# Shaping a minibinder against nuclear transport factor 2

A tyrosine on one strand of nuclear transport factor 2 from Neocallimastigaceae offers a binder two things: a ring to rest against and a backbone to hydrogen-bond with. Around it, helices and loops present a mix of greasy and polar side chains.

Target sequence: MEQSSIYSNVINNGATAFVEQYYKIYDTNRGYIDGFYKENSAILWNGNPFSGITKYKEFTQKLPVSTHKVETFDCQQVIGSEKSIMVNVNGEVSYSDHSTKQFHQNFILMPDMEKQGNYYVAHDCFRFV

The starting binder is a helical protein of 90 residues: SRGRRSGADDELDDAAFYDLLQAGQYLIAVYMETGDAEAAVRAYRRRIRDSLEKLRGNPDLHAIVKEALDSQKDALDELLEEDRRRRRRQ

Structure prediction before any mutation:
């Protein structure tokens, strides 16, 4: 099935807005990161699963202050879930303890059935590579 | 930031901020429902403008979101121009 250049551009623009906002908030106002998620979000961080956003938020607040530099990302519609978008991010994260690591992060953004027109991170898989 | 504000009742600022976090996906959603890129971009920009106005009481968050949205303006204008050219060819 072919996708028009307009369709692809809309998807890319929506994903760009998400990616830029996500890492900016993560790096500068991490206390708000839970706003991207719901308590039923599936989160995997370097192989460690988190049951709900509350525990994940607590975990992330213990990590050092970070700076993410996004090098590339890709997005596409999820087959079988017509309104869901998969976003794959590759980049580099630097921490205030002077460590720097390459990372990959996969998000699946899904419609919020409780709030029309809203989306949330339903799946989040982060890994150092 | 929670511990430095007037407690847990900053609910209005939080709601406006969370609406902005959804804006990129909202652009996608409106386009998928209507098939109309111009309508989708207009709805997206209106949602952002309304939410940024509500966020004026939190200049740090306002600046963060505004910077990200300003960086996208040219790409959205190009998308609309491409859509207009495509419609003229049809």
């Amino acid at each position: 099935m072919e996708q028009s250049s307009i369709y692809s551009n809309v998807i890319n623009n929506g994903a760009t807005a998400f990616v830029e906002q996500y890492y900016k908030i993560y790096d500068t106002n991490r206390g708000y990161i839970d706003g991207f998620y719901k308590e039923n979000s599936a989160i995997l961080w370097n192989g460690n699963p988190f049951s709900g956003i509350t525990k994940y938020k607590e975990f992330t607040q213990k990590l050092p202050v970070s700076t993410h530099k996004v090098e590339t990302f890709d997005c596409q519609q999820v087959i079988g879930s017509e309104k869901s978008i998969m976003v794959n991010v590759n980049g580099e994260v630097s921490y205030s303890d002077h460590s720097t690591k390459q990372f990959h992060q996969n998000f699946i953004l899904m419609p919020d059935m409780e709030k029309q027109g809203n989306y949330y991170v339903a799946h989040d898989c982060f890994r150092f590579v | 930031s929670r511990g430095r504000r007037s407690g847990a009742d900053d609910e209005l600022d939080d709601a406006a901020f969370y609406d902005l976090l959804q804006a990129g996906q909202y652009l996608i959603a409106v386009y998928m429902e209507t098939g109309d890129a111009e309508a989708a971009v207009r709805a997206y920009r209106r949602r952002i403008r309304d939410s940024l106005e509500k966020l004026r009481g939190n200049p740090d968050l306002h600046a963060i979101v505004k910077e990200a949205l300003d960086s996208q303006k040219d790409a959205l204008d190009e998308l609309l121009e491409e859509d207009r050219r495509r419609r003229r060819r049809q």

That target residue is Tyr119, and the binder's first helix lies against it. Every structure and binding outcome here comes from computation rather than experiment. Each mutant is built on the current lead, initially the starting binder, and compared with it.

## Q25W+A37E+E82H

Q: Is Q25W+A37E+E82H a gain-of-affinity combination?

A: No, it reduces predicted affinity and is set aside. In the current lead, Gln25 rests on target Leu109 and Tyr119, Ala37 grazes target Ile6, and Glu82 hydrogen-bonds to target Ser5 and Asn9. The mutant cannot be placed reliably, so crowding by tryptophan and lost hydrogen bonds are only possible explanations.

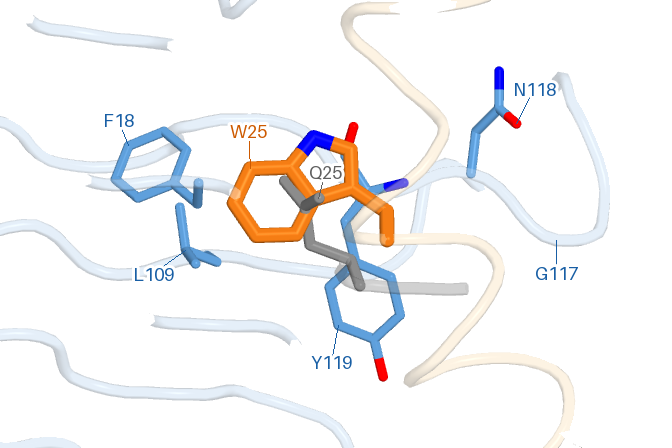
Q25W near target Phe18, Leu109 and Tyr119, with the old side chain gray, the new one orange and target residues blue. Dashes in these pictures mark polar contacts in a single prediction; the text goes by what most predictions agree on, which may be fewer bonds.

## G24Q+R47E+L61Q

Q: If the binder carried G24Q+R47E+L61Q, would its binding get stronger?

A: No, it is predicted to weaken greatly. Binder Gly24 sits close to target Gly14 and Ala17, Arg47 hydrogen-bonds to target Asn118, and Leu61 leans on target Tyr32. Added bulk, reversed charge or lost greasiness could each matter, but no dependable pose emerges.

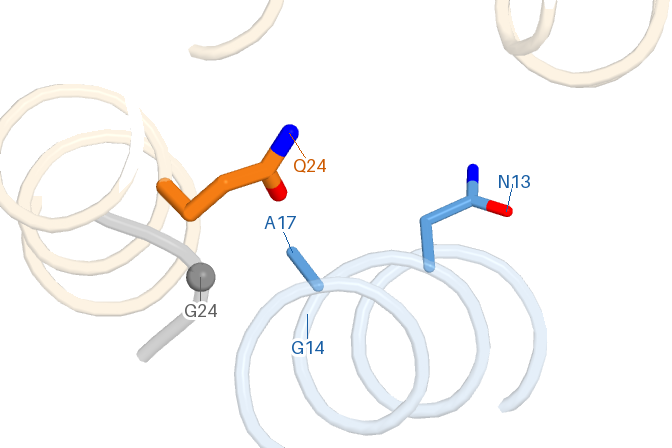
G24Q beside target Asn13, Gly14 and Ala17.

## Q25Y+E33Q+S71K

Q: Is the effect of Q25Y+E33Q+S71K on affinity positive, negative, or null?

A: Null, as modelled, so the current lead stays. Binder Tyr25 hydrogen-bonds to the backbone of target Lys83 and lies against Pro111, Asn118 and Tyr119. However, Gln33 gives up a salt bridge to target Lys83, and Lys71 loses serine's hydrogen bond to target Glu20. Gains and losses may cancel.

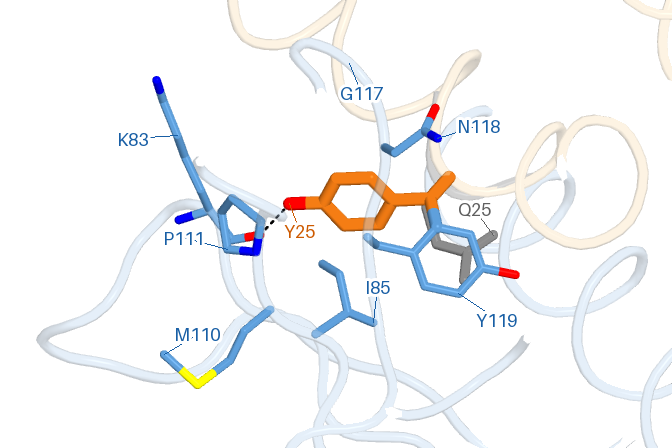
Q25Y among target Lys83, Pro111, Asn118 and Tyr119.

## Q72R

Q: Would you expect Q72R to loosen this binder's hold?

A: No, the predicted hold tightens greatly, and this mutant becomes the current lead. On the binder's third helix, Gln72 hydrogen-bonds to the backbone of target Asn13. Arginine also bonds to Asn13 and lies along target Thr16, so its longer reach probably suits this polar surface. Elsewhere, binder Gln22 gains a hydrogen bond to the backbone of target Gly35, while Ser71 loses its bond to target Glu20.

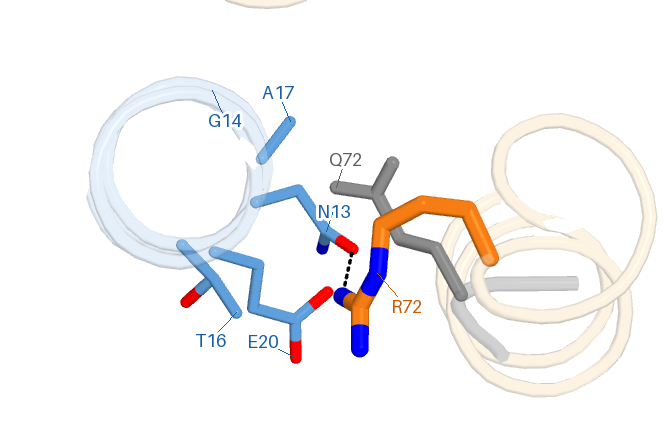
Q72R beside target Asn13, Thr16 and Glu20.

## G3R

Q: G3R would impair recognition of the target. True?

A: Not true; predicted recognition stays steady. Neither glycine nor arginine makes a lasting target contact from this binder loop, and the substitution is not kept.

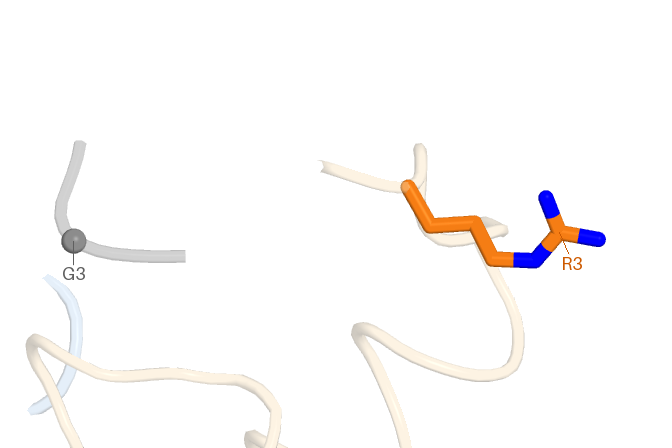
G3R, with the old binder laid onto the new pose and no target residue near enough to draw.

## F17I+L21M+L27V

Q: Suppose someone swapped in F17I+L21M+L27V. Would that be an upgrade for binding?

A: No, a predicted downgrade. On the binder's first helix, Ile17 keeps target Tyr32 but loses phenylalanine's contact with Ile25. Binder Met21 also leaves Ile25, touching target Tyr32, Gly35 and Phe36, and Val27 loses leucine's contact with target Asn13. Poorer packing is plausible, though no single substitution can be blamed.

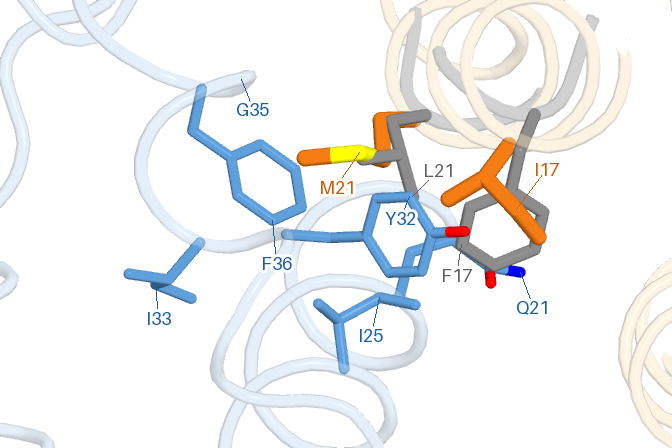
L21M and F17I near target Ile25, Tyr32 and Phe36.

## L76I

Q: Is L76I a gain-of-affinity substitution?

A: No, computed affinity is essentially unchanged. Both isomers rest on target Asn13 from the binder's third helix, suggesting that branching matters little here. Leu76 stays.

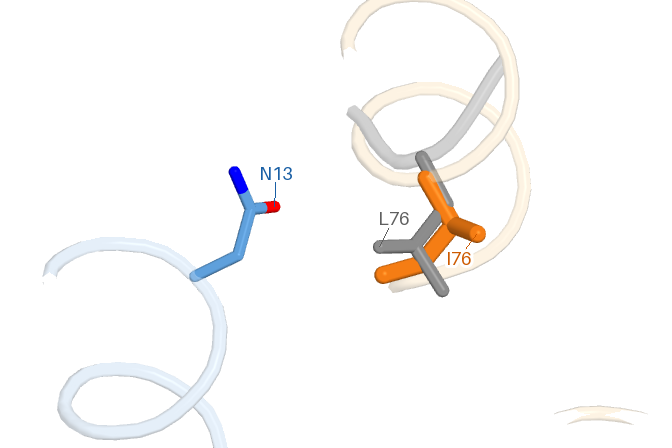
L76I beside target Asn13.

## G24L

Q: If the binder carried G24L, would its binding get stronger?

A: No, it is predicted to weaken instead. Binder Gly24 only brushes target Gly14 and Ala17, whereas leucine reaches target Gln21 and Phe36. Yet binder Gln22 loses its hydrogen bond to the backbone of target Tyr119. The extra bulk may shift the first helix, costing more than the new contacts repay.

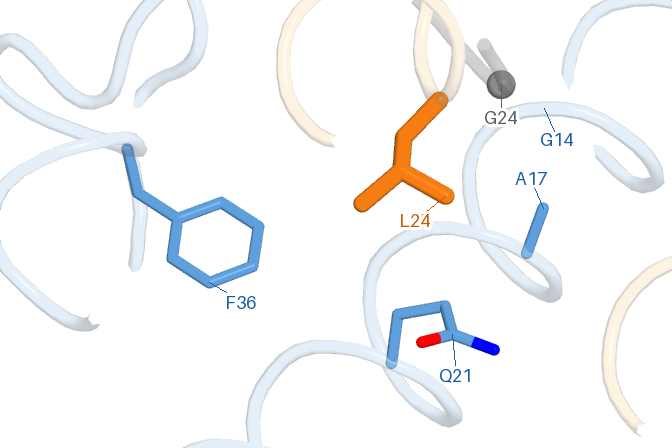
G24L among target Gly14, Ala17, Gln21 and Phe36.

## L61I+R72T+L76G

Q: Is the effect of L61I+R72T+L76G positive, negative, or null?

A: Strongly negative for predicted affinity. All three sit on the binder's third helix, where Leu61 meets target Tyr32, and Arg72 and Leu76 meet target Asn13. Threonine lacks arginine's reach and glycine can destabilize a helix, but without a trustworthy pose these remain guesses.

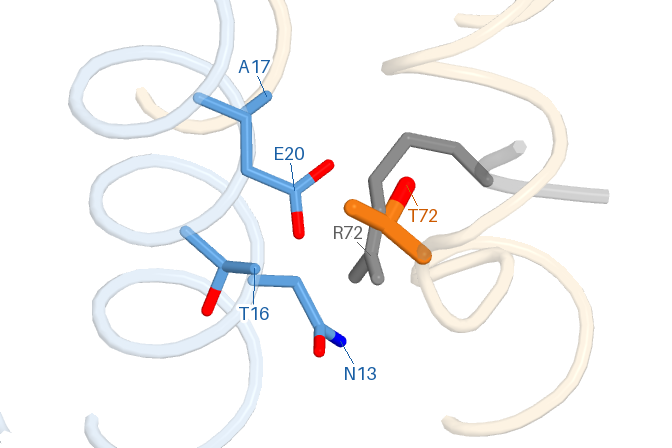
R72T near target Asn13, Thr16 and Glu20.

## Q22A+A68L+D83M

Q: Would you expect Q22A+A68L+D83M to loosen the hold?

A: Yes, the modelled hold loosens sharply. Binder Ala22 cannot make glutamine's hydrogen bonds to the backbones of target Gly35 and Tyr119. Leu68 adds packing against target Glu20 and Gln21, and Met83 against target Ile6, but binder Tyr31 and Glu82 lose touch with Ile6. Either set of losses could contribute.

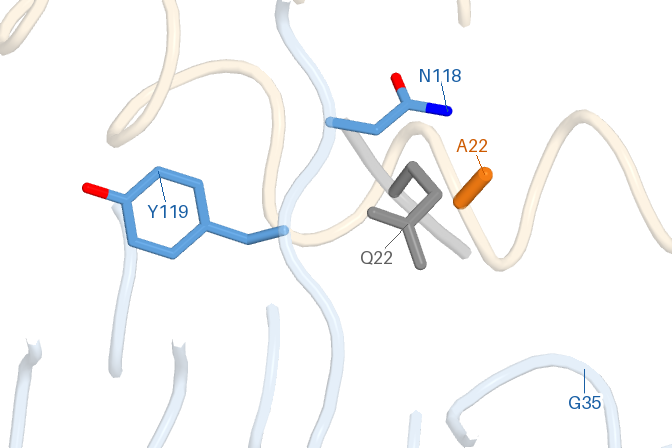
Q22A near target Gly35, Asn118 and Tyr119.

## Q22A+Y26V+E82P

Q: Q22A+Y26V+E82P would impair recognition. True?

A: True, predicted recognition is badly impaired. Binder Ala22 again forfeits the backbone hydrogen bonds, and Val26 only skims target Gly117, where tyrosine rests. Pro82 abandons glutamate's bonds to target Ser5 and Asn9 and may distort the binder's third helix.

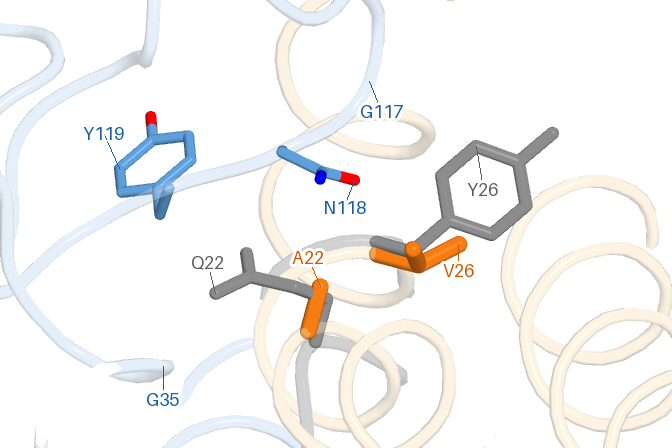
Q22A and Y26V near target Gly35, Gly117, Asn118 and Tyr119.

## A29S+R72W+R86M

Q: Would swapping in A29S+R72W+R86M be an upgrade?

A: No, a large predicted downgrade. Binder Ser29 touches target Gly117 as alanine does. Trp72 lies on target Gly14 and Ala17 without arginine's hydrogen bond to Asn13, and Met86 keeps target Ile6 but loses the bond to Ser5. Greasy contacts may be poor replacements for these polar ones, though their separate effects are unknown.

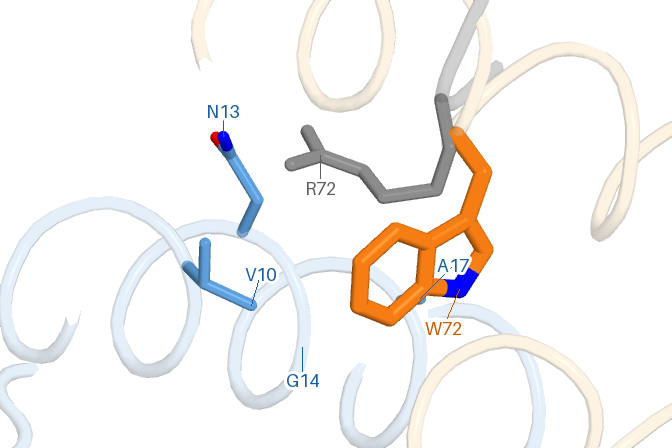
R72W near target Asn13, Gly14 and Ala17, with the old binder laid onto the new pose.

## L20E+R47V+L79M

Q: Does L20E+R47V+L79M bring a gain of affinity?

A: No, predicted affinity falls steeply. In the current lead, Leu20 grazes target Gln21, Arg47 hydrogen-bonds to target Asn118, and Leu79 nestles against target Ile6, Asn9 and Val10. Valine's side chain cannot supply that bond, but the mutant's placement is too uncertain to establish a cause.

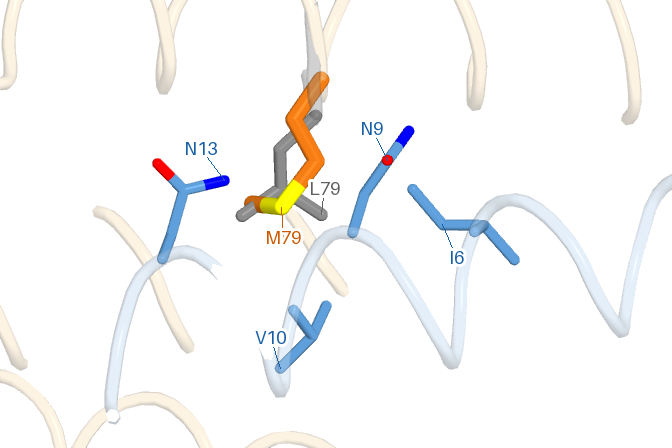
L79M near target Ile6, Asn9 and Val10.

## Y26H+M32L+R86Y

Q: With Y26H+M32L+R86Y, would binding get stronger?

A: Yes, it is predicted to strengthen, making this the current lead. Binder His26 keeps tyrosine's contact with target Gly117 and adds a hydrogen bond to its backbone. Leu32 meets target Lys83, where methionine meets Tyr7 and Gln77. Tyr86 trades target Ser5 and Ile6 for Glu2 and Gln3. The new bond may help, but the three substitutions share the credit.

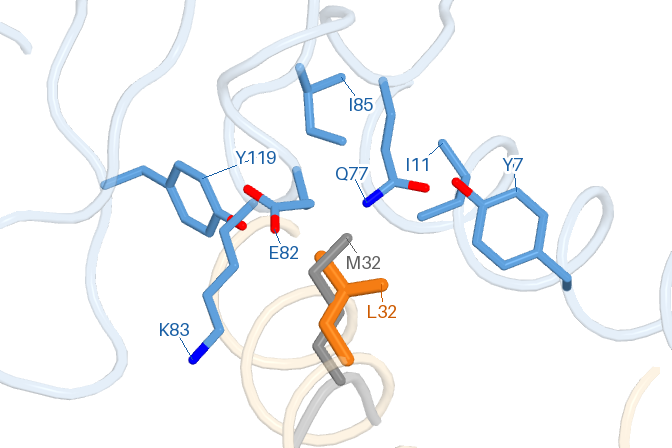
M32L among target Tyr7, Gln77 and Lys83.

## D9E+L20M+S71R

Q: Is the effect of D9E+L20M+S71R positive, negative, or null?

A: Positive for computed affinity, and this mutant becomes the current lead. Binder Glu9, like aspartate, has no stable target contact, while Met20 newly reaches target Gln21. Arg71 forms a salt bridge with target Glu20, which serine hardly touches, and binder Arg72 joins it, giving up its bond to target Asn13. Two arginines around one carboxylate plausibly help, although that effect is not isolated.

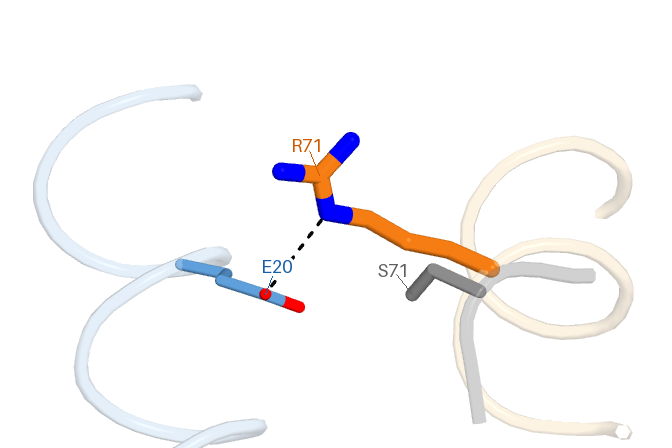
S71R beside target Glu20.

## Y18N+G24R+D83L

Q: Would you expect Y18N+G24R+D83L to loosen the hold?

A: Yes, the predicted hold loosens greatly. Binder Asn18 loses tyrosine's packing against target Tyr32 and its hydrogen bond to Asp34. Arg24 bonds to target Gln21 and Leu83 settles on target Ile6, yet binder Gln22 loses its bond to target Tyr119. That echoes G24L and suggests crowding at binder position 24.

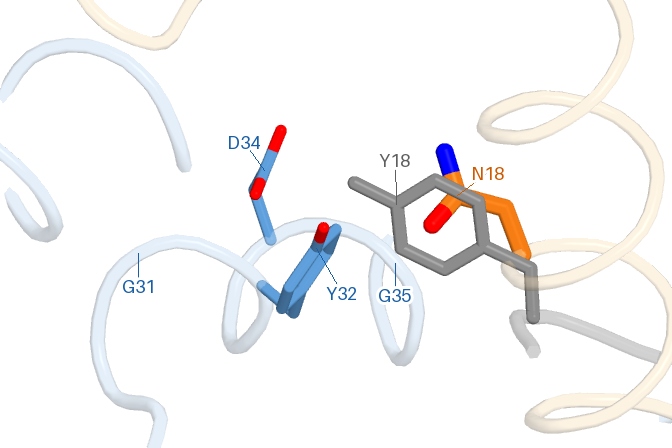
Y18N near target Tyr32, Asp34 and Gly35.

## Y86F

Q: Y86F would impair recognition. True?

A: Not true; modelled recognition holds steady. Either ring rests on target Ile6 from the binder's third helix, so the hydroxyl seems dispensable. Tyr86 stays.

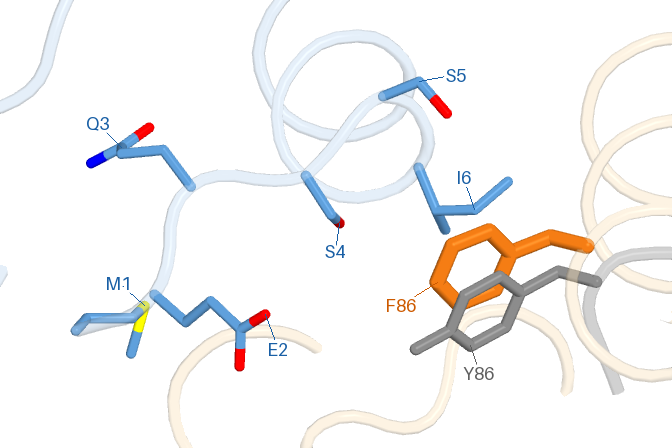
Y86F near target Glu2, Gln3, Ser5 and Ile6.

## Y31H+L76I+D83S

Q: Suppose someone swapped in Y31H+L76I+D83S. Would that be an upgrade?

A: No, the prediction is more of a wash, and the current lead stays. Binder His31 keeps target Tyr7 and Val10 but loses Ile6, Ile76 eases away from target Asn13, and Ser83 grazes target Ile6 as aspartate does. A new salt bridge from binder Arg89 to target Glu2 may help compensate.

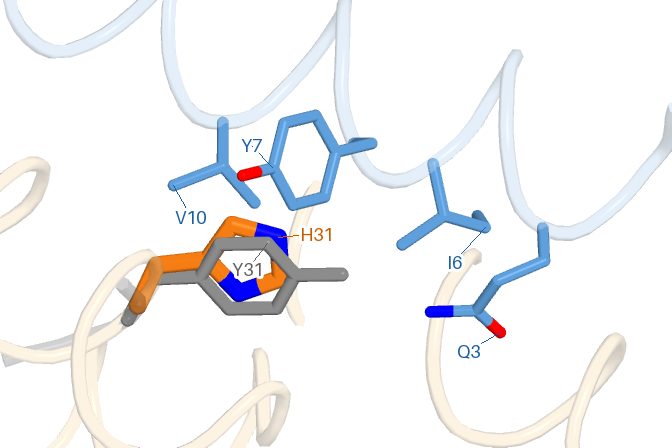
Y31H near target Ile6, Tyr7 and Val10.

## What this target wants

The best design carries Q72R, Y26H+M32L+R86Y and D9E+L20M+S71R, and is predicted to bind far better than the start, with a confidently modelled interface.

Final sequence: SRGRRSGAEDELDDAAFYDMLQAGQHLIAVYLETGDAEAAVRAYRRRIRDSLEKLRGNPDLHAIVKEALDRRKDALDELLEEDRRYRRRQ

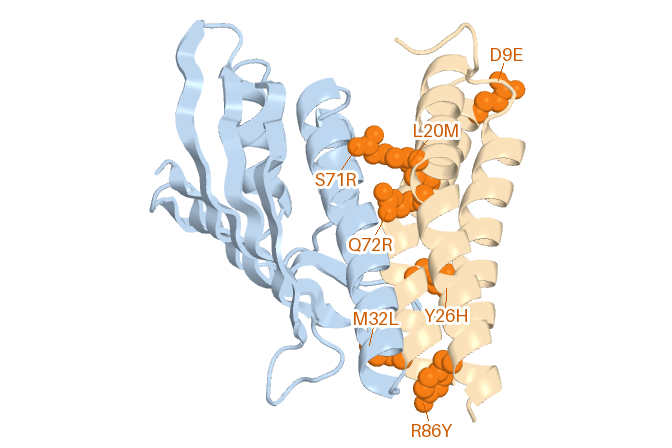
The final complex, with the target pale blue, the binder pale orange and side chains that differ from the start as orange spheres.

On the binder's first helix, the predictions favor large hydrophobic or aromatic side chains: Phe17, Tyr18 and Leu21 cover the patch formed by target Ile25, Tyr32 and Phe36. They also favor hydrogen-bonding side chains, Gln22 and His26, facing the backbone of target Tyr119 and Gly117. Binder Ile28 sits against target Ile11, Ile85 and Tyr119 but is never varied.

On the third helix, the predictions favor long, positive side chains near target Glu20, with Arg72 supported on its own and Arg71 as part of a group. Binder position 76 accepts leucine or isoleucine, and position 86 tyrosine or phenylalanine.

The predictions disfavor bulk at binder Gly24, even when it adds contacts. They also argue against removing the hydrogen-bonding side chains of binder Tyr18, Gln22, Arg47, Arg72 and Glu82, although each of those removals is seen only alongside other substitutions.